# A nanobody against an ArnR1-like winged helix-turn-helix domain

The target is an ArnR1-like winged helix-turn-helix domain-containing protein from the archaeal family Thermococcaceae, and the sequence used may be one domain of it.

Target sequence: MRRSKVEIIADILRSTNGTGATKTQIVYRANLNFKLATGYIRYLLKKGYLVEVVENNRRVYKATDKGQAFLREFFTIARELDDILSIENAV

Starting nanobody (VHH): QVQLVESGGGLVQAGGSLRLSCAASGFTFSTSNMHWYRQAPGKEREWVAAIFAVDNYTHYADSVKGRFTISRDNAKNTVYLQMNSLKPEDTAVYYCNVLDLDDPNWDVQYWGQGTQVTVSA

Predicted starting complex, target first:
Amino acid sequence: MRRSKVEIIADILRSTNGTGATKTQIVYRANLNFKLATGYIRYLLKKGYLVEVVENNRRVYKATDKGQAFLREFFTIARELDDILSIENAV
Amino acid sequence: QVQLVESGGGLVQAGGSLRLSCAASGFTFSTSNMHWYRQAPGKEREWVAAIFAVDNYTHYADSVKGRFTISRDNAKNTVYLQMNSLKPEDTAVYYCNVLDLDDPNWDVQYWGQGTQVTVSA
Repeated sequence: MRRSKVEIIADILRSTNGTGATKTQIVYRANLNFKLATGYIRYLLKKGYLVEVVENNRRVYKATDKGQAFLREFFTIARELDDILSIENAV
Repeated sequence: QVQLVESGGGLVQAGGSLRLSCAASGFTFSTSNMHWYRQAPGKEREWVAAIFAVDNYTHYADSVKGRFTISRDNAKNTVYLQMNSLKPEDTAVYYCNVLDLDDPNWDVQYWGQGTQVTVSA
């Protein structure tokens, strides 16, 4: 099943939790390919959801405060939708 | 060609202030995200702050939050770092850095030569 763009963005941002993630780690953790990850990372950098840093001679991406706020809102909405869908399925 | 030239470093007593400048050329400054990094003797280069082209959004390392302020002047193609309440631990060479997101090779970073900041006890 194909994820929506919003779900992919959330997965990328989650993949950087803690110490951040390299592009290769984002590809693996968010179940992407390199072409798709490159495009999303560029977008998230432009929007201020990610920041690039250099750690131990590696390029690492970290979620900004803006990116973390997006994650909180995403999961809030997702939880409310699950509650609605669970009510419908319980019938 | 991308060029970044830092200035404004110097010797300052603890508790003092300095303002660093980074003059930029060779790329579209107004659409680029600008960063400050620093490297203390015997340590790895560490990220300090970023200012994004979109809405001038800023982000800071925890070690400098509340003390440092990054800003930009698109008319002068210059990014600034206002450093207040300086500590000896802030002693480092400070570098500006750009990730030019309008370039197809956007993930290639460019660095300045650095400017020395020394904070005495």

Numbering is sequential along each chain and follows no antibody scheme. The site joins a target helix bearing Arg42, Leu45 and Lys46 to strands bearing Val51, Glu52, Val53, Val54 and Arg59, with Thr64 and Asp65 nearby. At the start, the binder's CDR3 reaches both helix and strands, its framework lies against the strands, and CDR2 extends from Leu45 to Thr64.

All structures and binding outcomes here are computed, with no experiment behind them. Each step makes one or more substitutions in the template, the best design so far, and is compared with it.

## The base of CDR2 and the CDR3 loop

Step 1, A50G, may render the binder far less potent than the template, by prediction. Binder Ala50, at the base of CDR2, only grazes target Val51, yet with glycine the complex has no reliable pose. So faint a contact hardly explains the loss. Possibly the methyl group supports its neighbours, or glycine loosens the backbone. The template keeps Ala50.

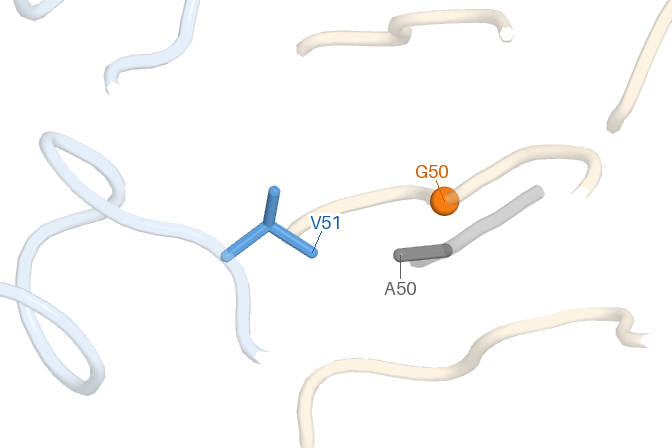
A50G is shown beside target Val51, with the old side chain gray, the new one orange and target residues blue, as in all close-ups. Here and below, any dashes link polar atoms that lie close in one sampled model; some don't hold up in repeat predictions, and the text doesn't count them.

In step 2, the computed verdict on D103N is essentially unchanged binding. Binder Asp103 in CDR3 has no lasting contact with the target, and the neutral asparagine only brushes target Arg42. Binder Trp47 also loses its packing against target Val51. The charge at position 103 appears to matter little here, and the substitution is not kept.

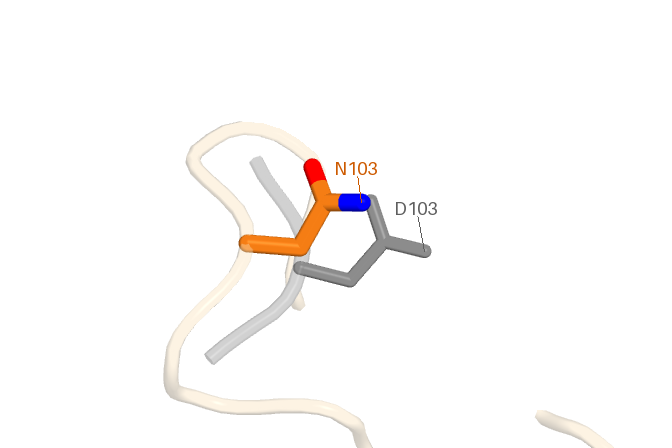
D103N is shown with no target residue close enough to be drawn.

The A50L/D107S variant of step 3 is predicted to leave the binder much less able to bind. In the template, binder Ala50 lies at the edge of target Val51, and the backbone of CDR3 Asp107 hydrogen-bonds to target Arg59. The variant cannot be placed with confidence. Leucine might crowd the base of CDR2, or serine might alter the shape of CDR3, but their effects cannot be separated. Both are discarded.

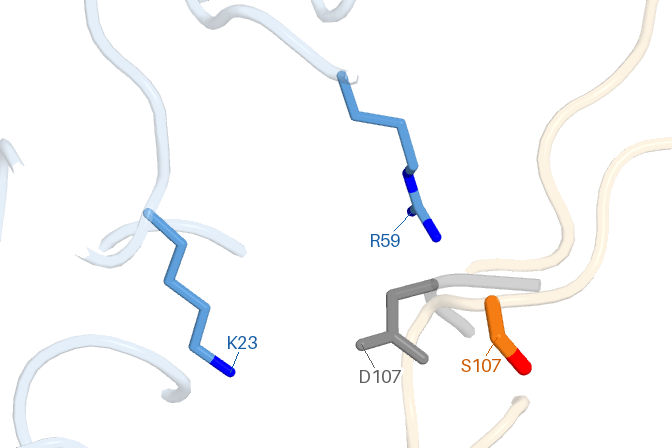
D107S is shown with target Lys23 and Arg59.

## Contacts along the target's strands

Step 4, Y57D/L99G, may make the binder much less potent, according to the model. Binder Tyr57 in CDR2 rests on target Thr64, and Leu99 in CDR3 rests on target Glu52. The variant strips away both large side chains and yields no dependable pose. Lost packing is a plausible cause, as is a new carboxylate near target Asp65, though neither substitution can be blamed alone. The template stands.

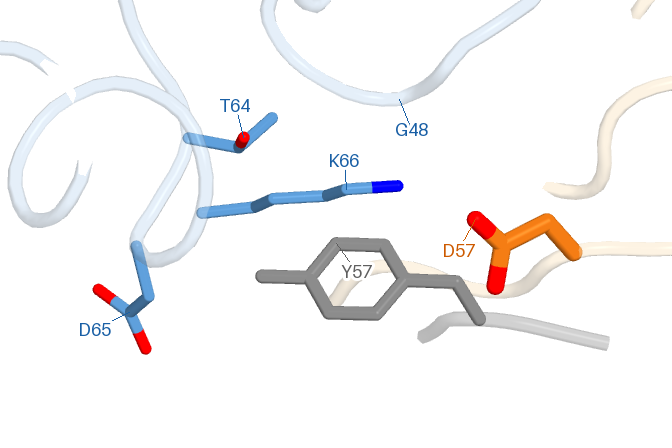
Y57D is shown with target Gly48, Thr64, Asp65 and Lys66.

For step 5, the predicted verdict on L99N is improved binding. Leucine at binder position 99 can only press against target Glu52, whereas asparagine hydrogen-bonds to it. An amide is likely a better neighbour for a carboxylate than a hydrocarbon that shields it from water. Binder Tyr37 also gains a hydrogen bond to the backbone of target Val54, and binder Phe52 gains packing on target Leu50 and Thr64, while binder Trp106 leaves target Thr38. L99N enters the template.

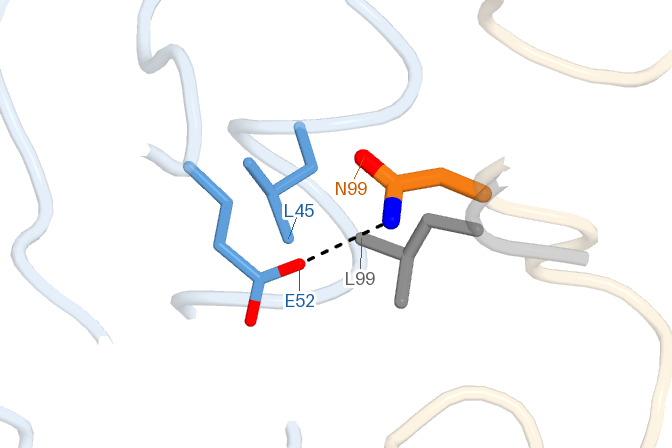
L99N is shown with target Leu45 and Glu52.

The F52Y variant of step 6 is expected to be far less able to bind. Binder Phe52 in CDR2 covers target Gly48, Leu50, Val51 and Thr64, while tyrosine keeps only a glancing contact with Val51. Binder Gln109 comes off target Val54, and binder Trp106 picks up target Thr38, Ile41 and Tyr61, which suggests that the whole binder shifts. In this template, the added hydroxyl seems not to be accommodated without losing the ring's packing. Phe52 stays.

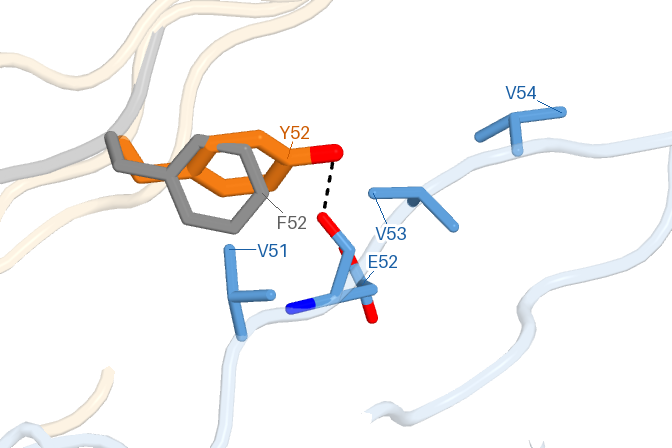
F52Y is shown with target Val51, Glu52, Val53 and Val54, with the old binder laid onto the new pose.

Step 7, Q109M, may leave the binder about as potent as the template, as modelled. Binder Gln109, late in CDR3, hydrogen-bonds to target Glu52 and leans on target Val54. Methionine gives up the bond but lies against both Val54 and Arg59. Elsewhere, the bond from binder Asn99 to Glu52 and some packing by binder Trp47 and His59 disappear, while binder Asp103 and Trp106 gain contacts on the target helix. The gains and losses appear to cancel, and Gln109 is retained.

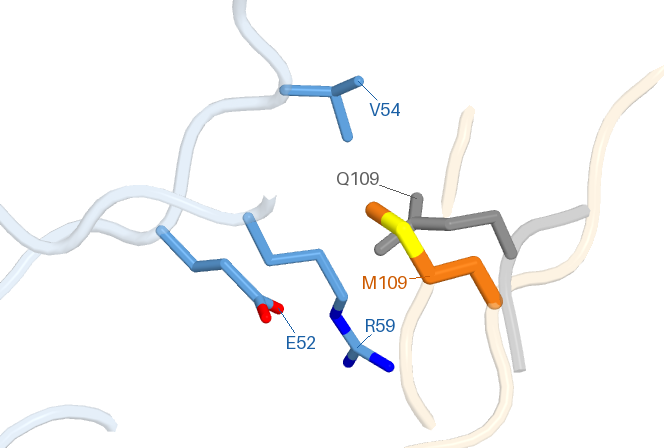
Q109M is shown with target Glu52, Val54 and Arg59.

In step 8, the computed verdict on Q109A is reduced binding. Alanine preserves neither the hydrogen bond to target Glu52 nor the packing on target Val54, and it scarcely reaches target Arg59. Binder Tyr37 also stops packing on Val54, although binder Trp106 regains target Thr38. Together with methionine, this suggests that position 109 benefits from a side chain long enough to reach the strands, polar or not. The template is unchanged.

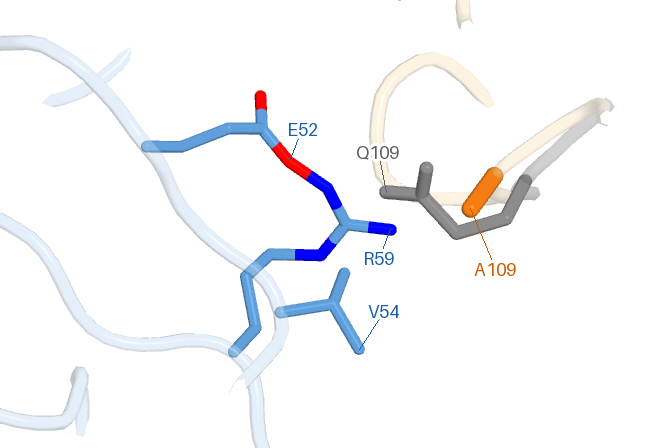
Q109A is shown with target Glu52, Val54 and Arg59.

## CDR3 and CDR2 around the target's helix

The D102S/D107N variant of step 9 is predicted to be better able to bind. Binder Asp102 has a salt bridge with target Lys46, which serine trades for a backbone hydrogen bond to target Arg42. Binder Asn107 keeps the backbone bond to target Arg59 and now also packs against it. Removing acids near basic residues might seem costly, but exposed salt bridges often contribute little, and the neutral loop may sit closer. The credit belongs to the pair, and both join the template.

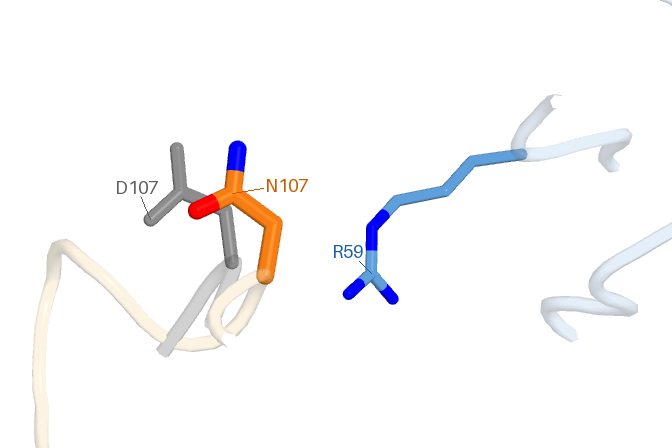
D107N is shown with target Arg59.

Step 10, S102D/D103Y, may render the binder far less potent, by prediction. In the template, the backbone of binder Ser102 bonds to target Arg42, and Asp103 just skims that residue. The variant has no trustworthy pose. Earlier templates dock with Asp102, so the bulky tyrosine or the combination may be what disturbs CDR3, but this step cannot tell. Neither is kept.

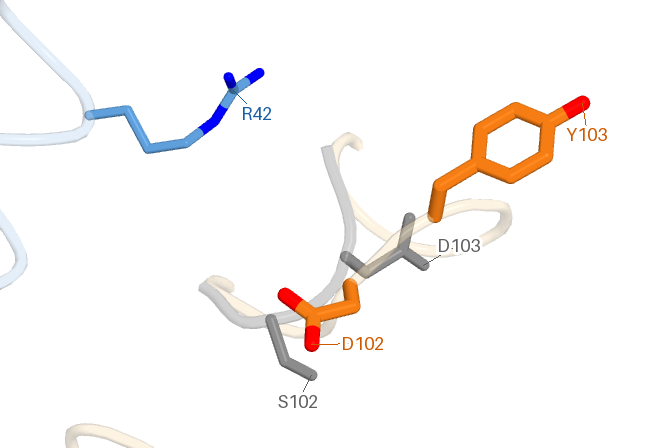
S102D/D103Y is shown with target Arg42.

Step 11 applies F52Y to the current template, and the predicted verdict is roughly unchanged binding. The binder's tyrosine packs on target Leu45 and Gly48 and hydrogen-bonds to the backbone of Leu50, in place of the phenylalanine's spread over Gly48, Leu50, Val51 and Thr64. Binder Lys65 also forms a salt bridge with target Asp65. The templates of steps 6 and 11 differ only by D102S/D107N, so tolerance of the hydroxyl may depend on how CDR3 seats the binder. With no clear gain, Phe52 remains.

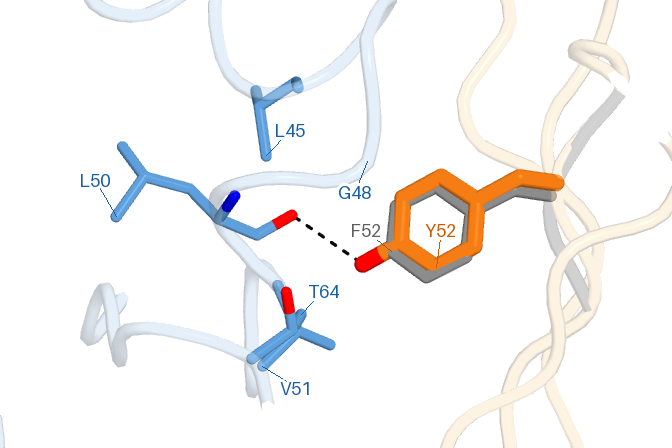
F52Y is shown with target Leu45, Gly48, Leu50, Val51 and Thr64.

The L101A/S102R variant of step 12 is expected to be much less able to bind. Binder Leu101 lies against target Leu45 and Lys46, and the backbones of both Leu101 and Ser102 bond to target Arg42. Neither replacement holds any steady contact. Alanine probably removes a hydrophobic anchor, and arginine brings positive charge toward an already basic helix, though either could dominate. New contacts elsewhere, including a backbone bond from binder Trp106 to target Arg59, do not compensate. Both substitutions are dropped.

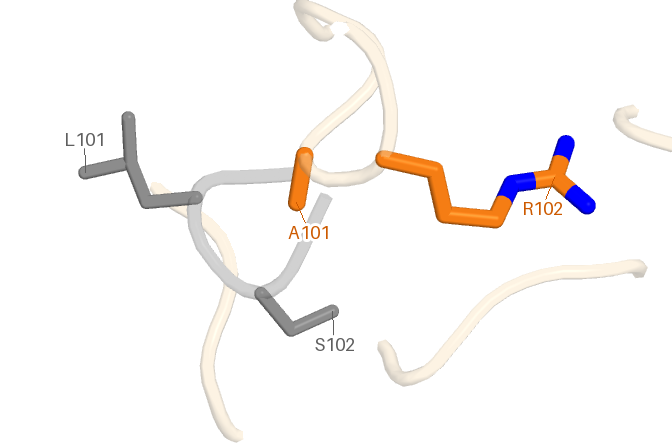
L101A/S102R is shown with the old binder laid onto the new pose and no target residue close enough to be drawn.

## Around target Glu52 and in CDR1

Step 13, N99L, may make the binder less potent than the template, according to the model. Restoring leucine turns the hydrogen bond with target Glu52 back into simple packing. Binder Trp106 gains hydrogen bonds to target Arg59 and Tyr61, while binder Asn107 stops packing on Arg59. This mirrors step 5 in a different template and supports the inference that Glu52 prefers a hydrogen-bonding partner here. Asn99 is retained.

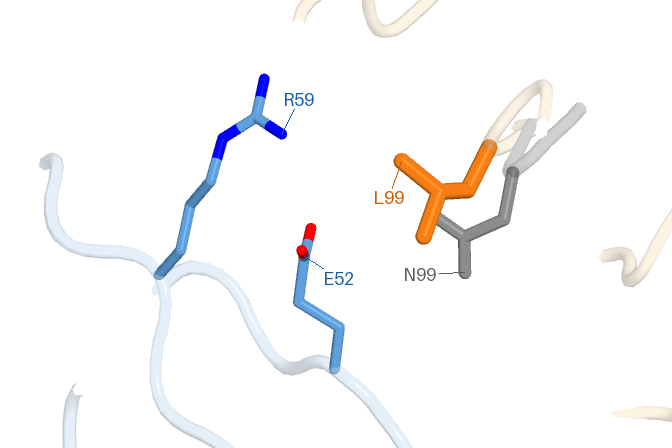
N99L is shown with target Glu52 and Arg59.

For step 14, the computed verdict on S32A is improved binding. Neither serine nor alanine at this CDR1 position of the binder makes steady contact with the target. Binder Trp106 gains a backbone bond to target Arg59 and binder Asn107 loses its packing there, but the same exchange occurs in step 13, so the contacts do not explain the gain. An indirect effect on CDR1 shape is possible, since neighbouring Asn33 bonds to the backbone of target Leu45. S32A is carried forward.

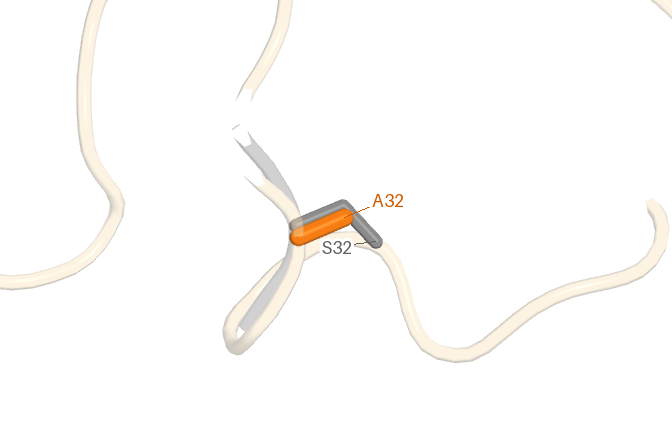
S32A is shown with no target residue close enough to be drawn.

## CDR2 against target Val51 and Thr64

The A50V/Y57Q variant of step 15 is predicted to be less able to bind. Binder Val50 packs on target Val51 more fully than alanine does, but binder Trp47 loses its contact with that residue. Binder Tyr57 lies against target Thr64 and Lys66 and hydrogen-bonds to the backbone of Asp65 and Lys66. Glutamine keeps only the Lys66 packing and bonds to the backbone of target Gly48 instead. Loss of the ring, displacement of Trp47, or both could account for the decline. The template is kept.

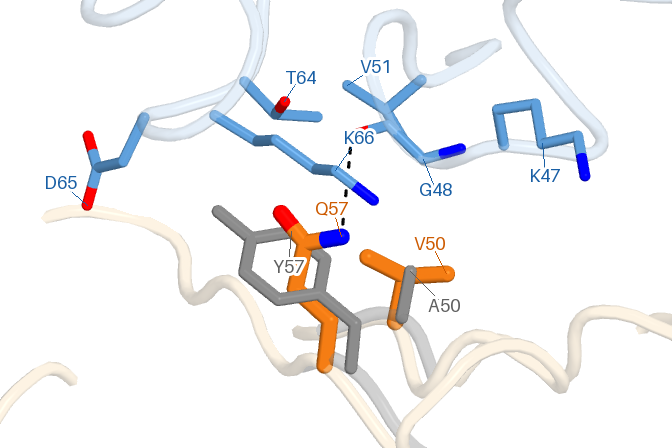
A50V/Y57Q is shown with target Lys47, Gly48, Val51, Thr64, Asp65 and Lys66.

Step 16, H59N/N99R, may render the binder far less potent, by prediction. Binder His59 in CDR2 covers target Val51 and Thr64, and binder Asn99 bonds to target Glu52. No convincing pose emerges for the variant. Arginine could in principle pair with Glu52 but may be too long for the space, while asparagine offers less packing surface than histidine. The cause stays unresolved, and neither substitution is adopted.

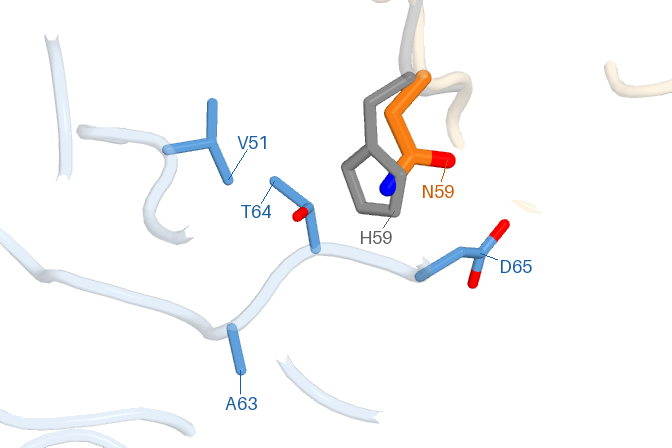
H59N is shown with target Val51, Ala63, Thr64 and Asp65, with the variant laid onto the earlier design's pose.

## What the target wants from a binder

The best design is the template from step 14, carrying S32A/L99N/D102S/D107N. It is predicted to bind far better than the starting nanobody, with a confidently modelled interface.

Final sequence: QVQLVESGGGLVQAGGSLRLSCAASGFTFSTANMHWYRQAPGKEREWVAAIFAVDNYTHYADSVKGRFTISRDNAKNTVYLQMNSLKPEDTAVYYCNVNDLSDPNWNVQYWGQGTQVTVSA

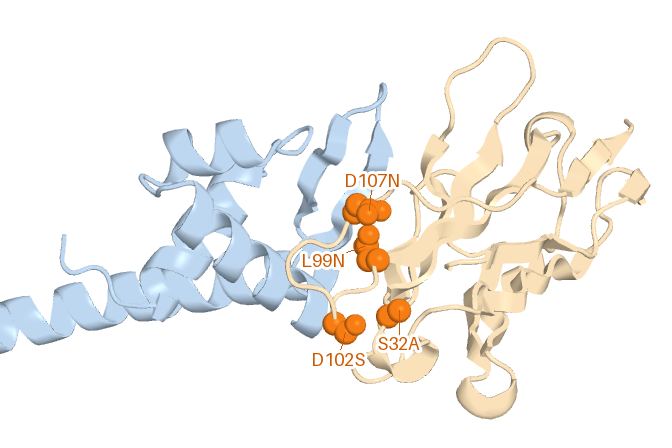
The whole final complex is shown with the target pale blue, the binder pale orange and the side chains that differ from the start as orange spheres.

On the target helix, the predictions favor hydrophobic CDR3 side chains backed by hydrogen bonds involving backbone atoms. Binder Leu101 covers Leu45 and Lys46 and bonds to Arg42, Pro104 rests on Arg42, and Trp106 spans Thr38, Ile41, Arg42 and Leu45. In CDR1, Asn33 holds the backbone of Leu45. Neutral Ser102 and Asn107 are favored as a pair, as is Ala32, although none is a steady contact in the final model.

On the strands, the predictions favor a compact amide at binder position 99 to meet target Glu52, and glutamine or methionine over alanine at 109. Binder Trp47 covers target Val51 and Val53, while Tyr37, Val108 and Trp111 gather around target Val54. CDR2 does best with rings: Phe52 over the patch from target Leu45 to Thr64, His59 on Val51 and Thr64, and Tyr57 along Thr64 to Lys66.

The predictions argue against glycine at binder position 50, leucine at 99 and alanine at 109, and tyrosine at 52 is at best neutral. Larger residues at 50, smaller ones at 57, 59 or 101, glycine or arginine at 99, arginine at 102 and tyrosine at 103 appear only in unfavorable pairs, so they call for caution without being individually ruled out.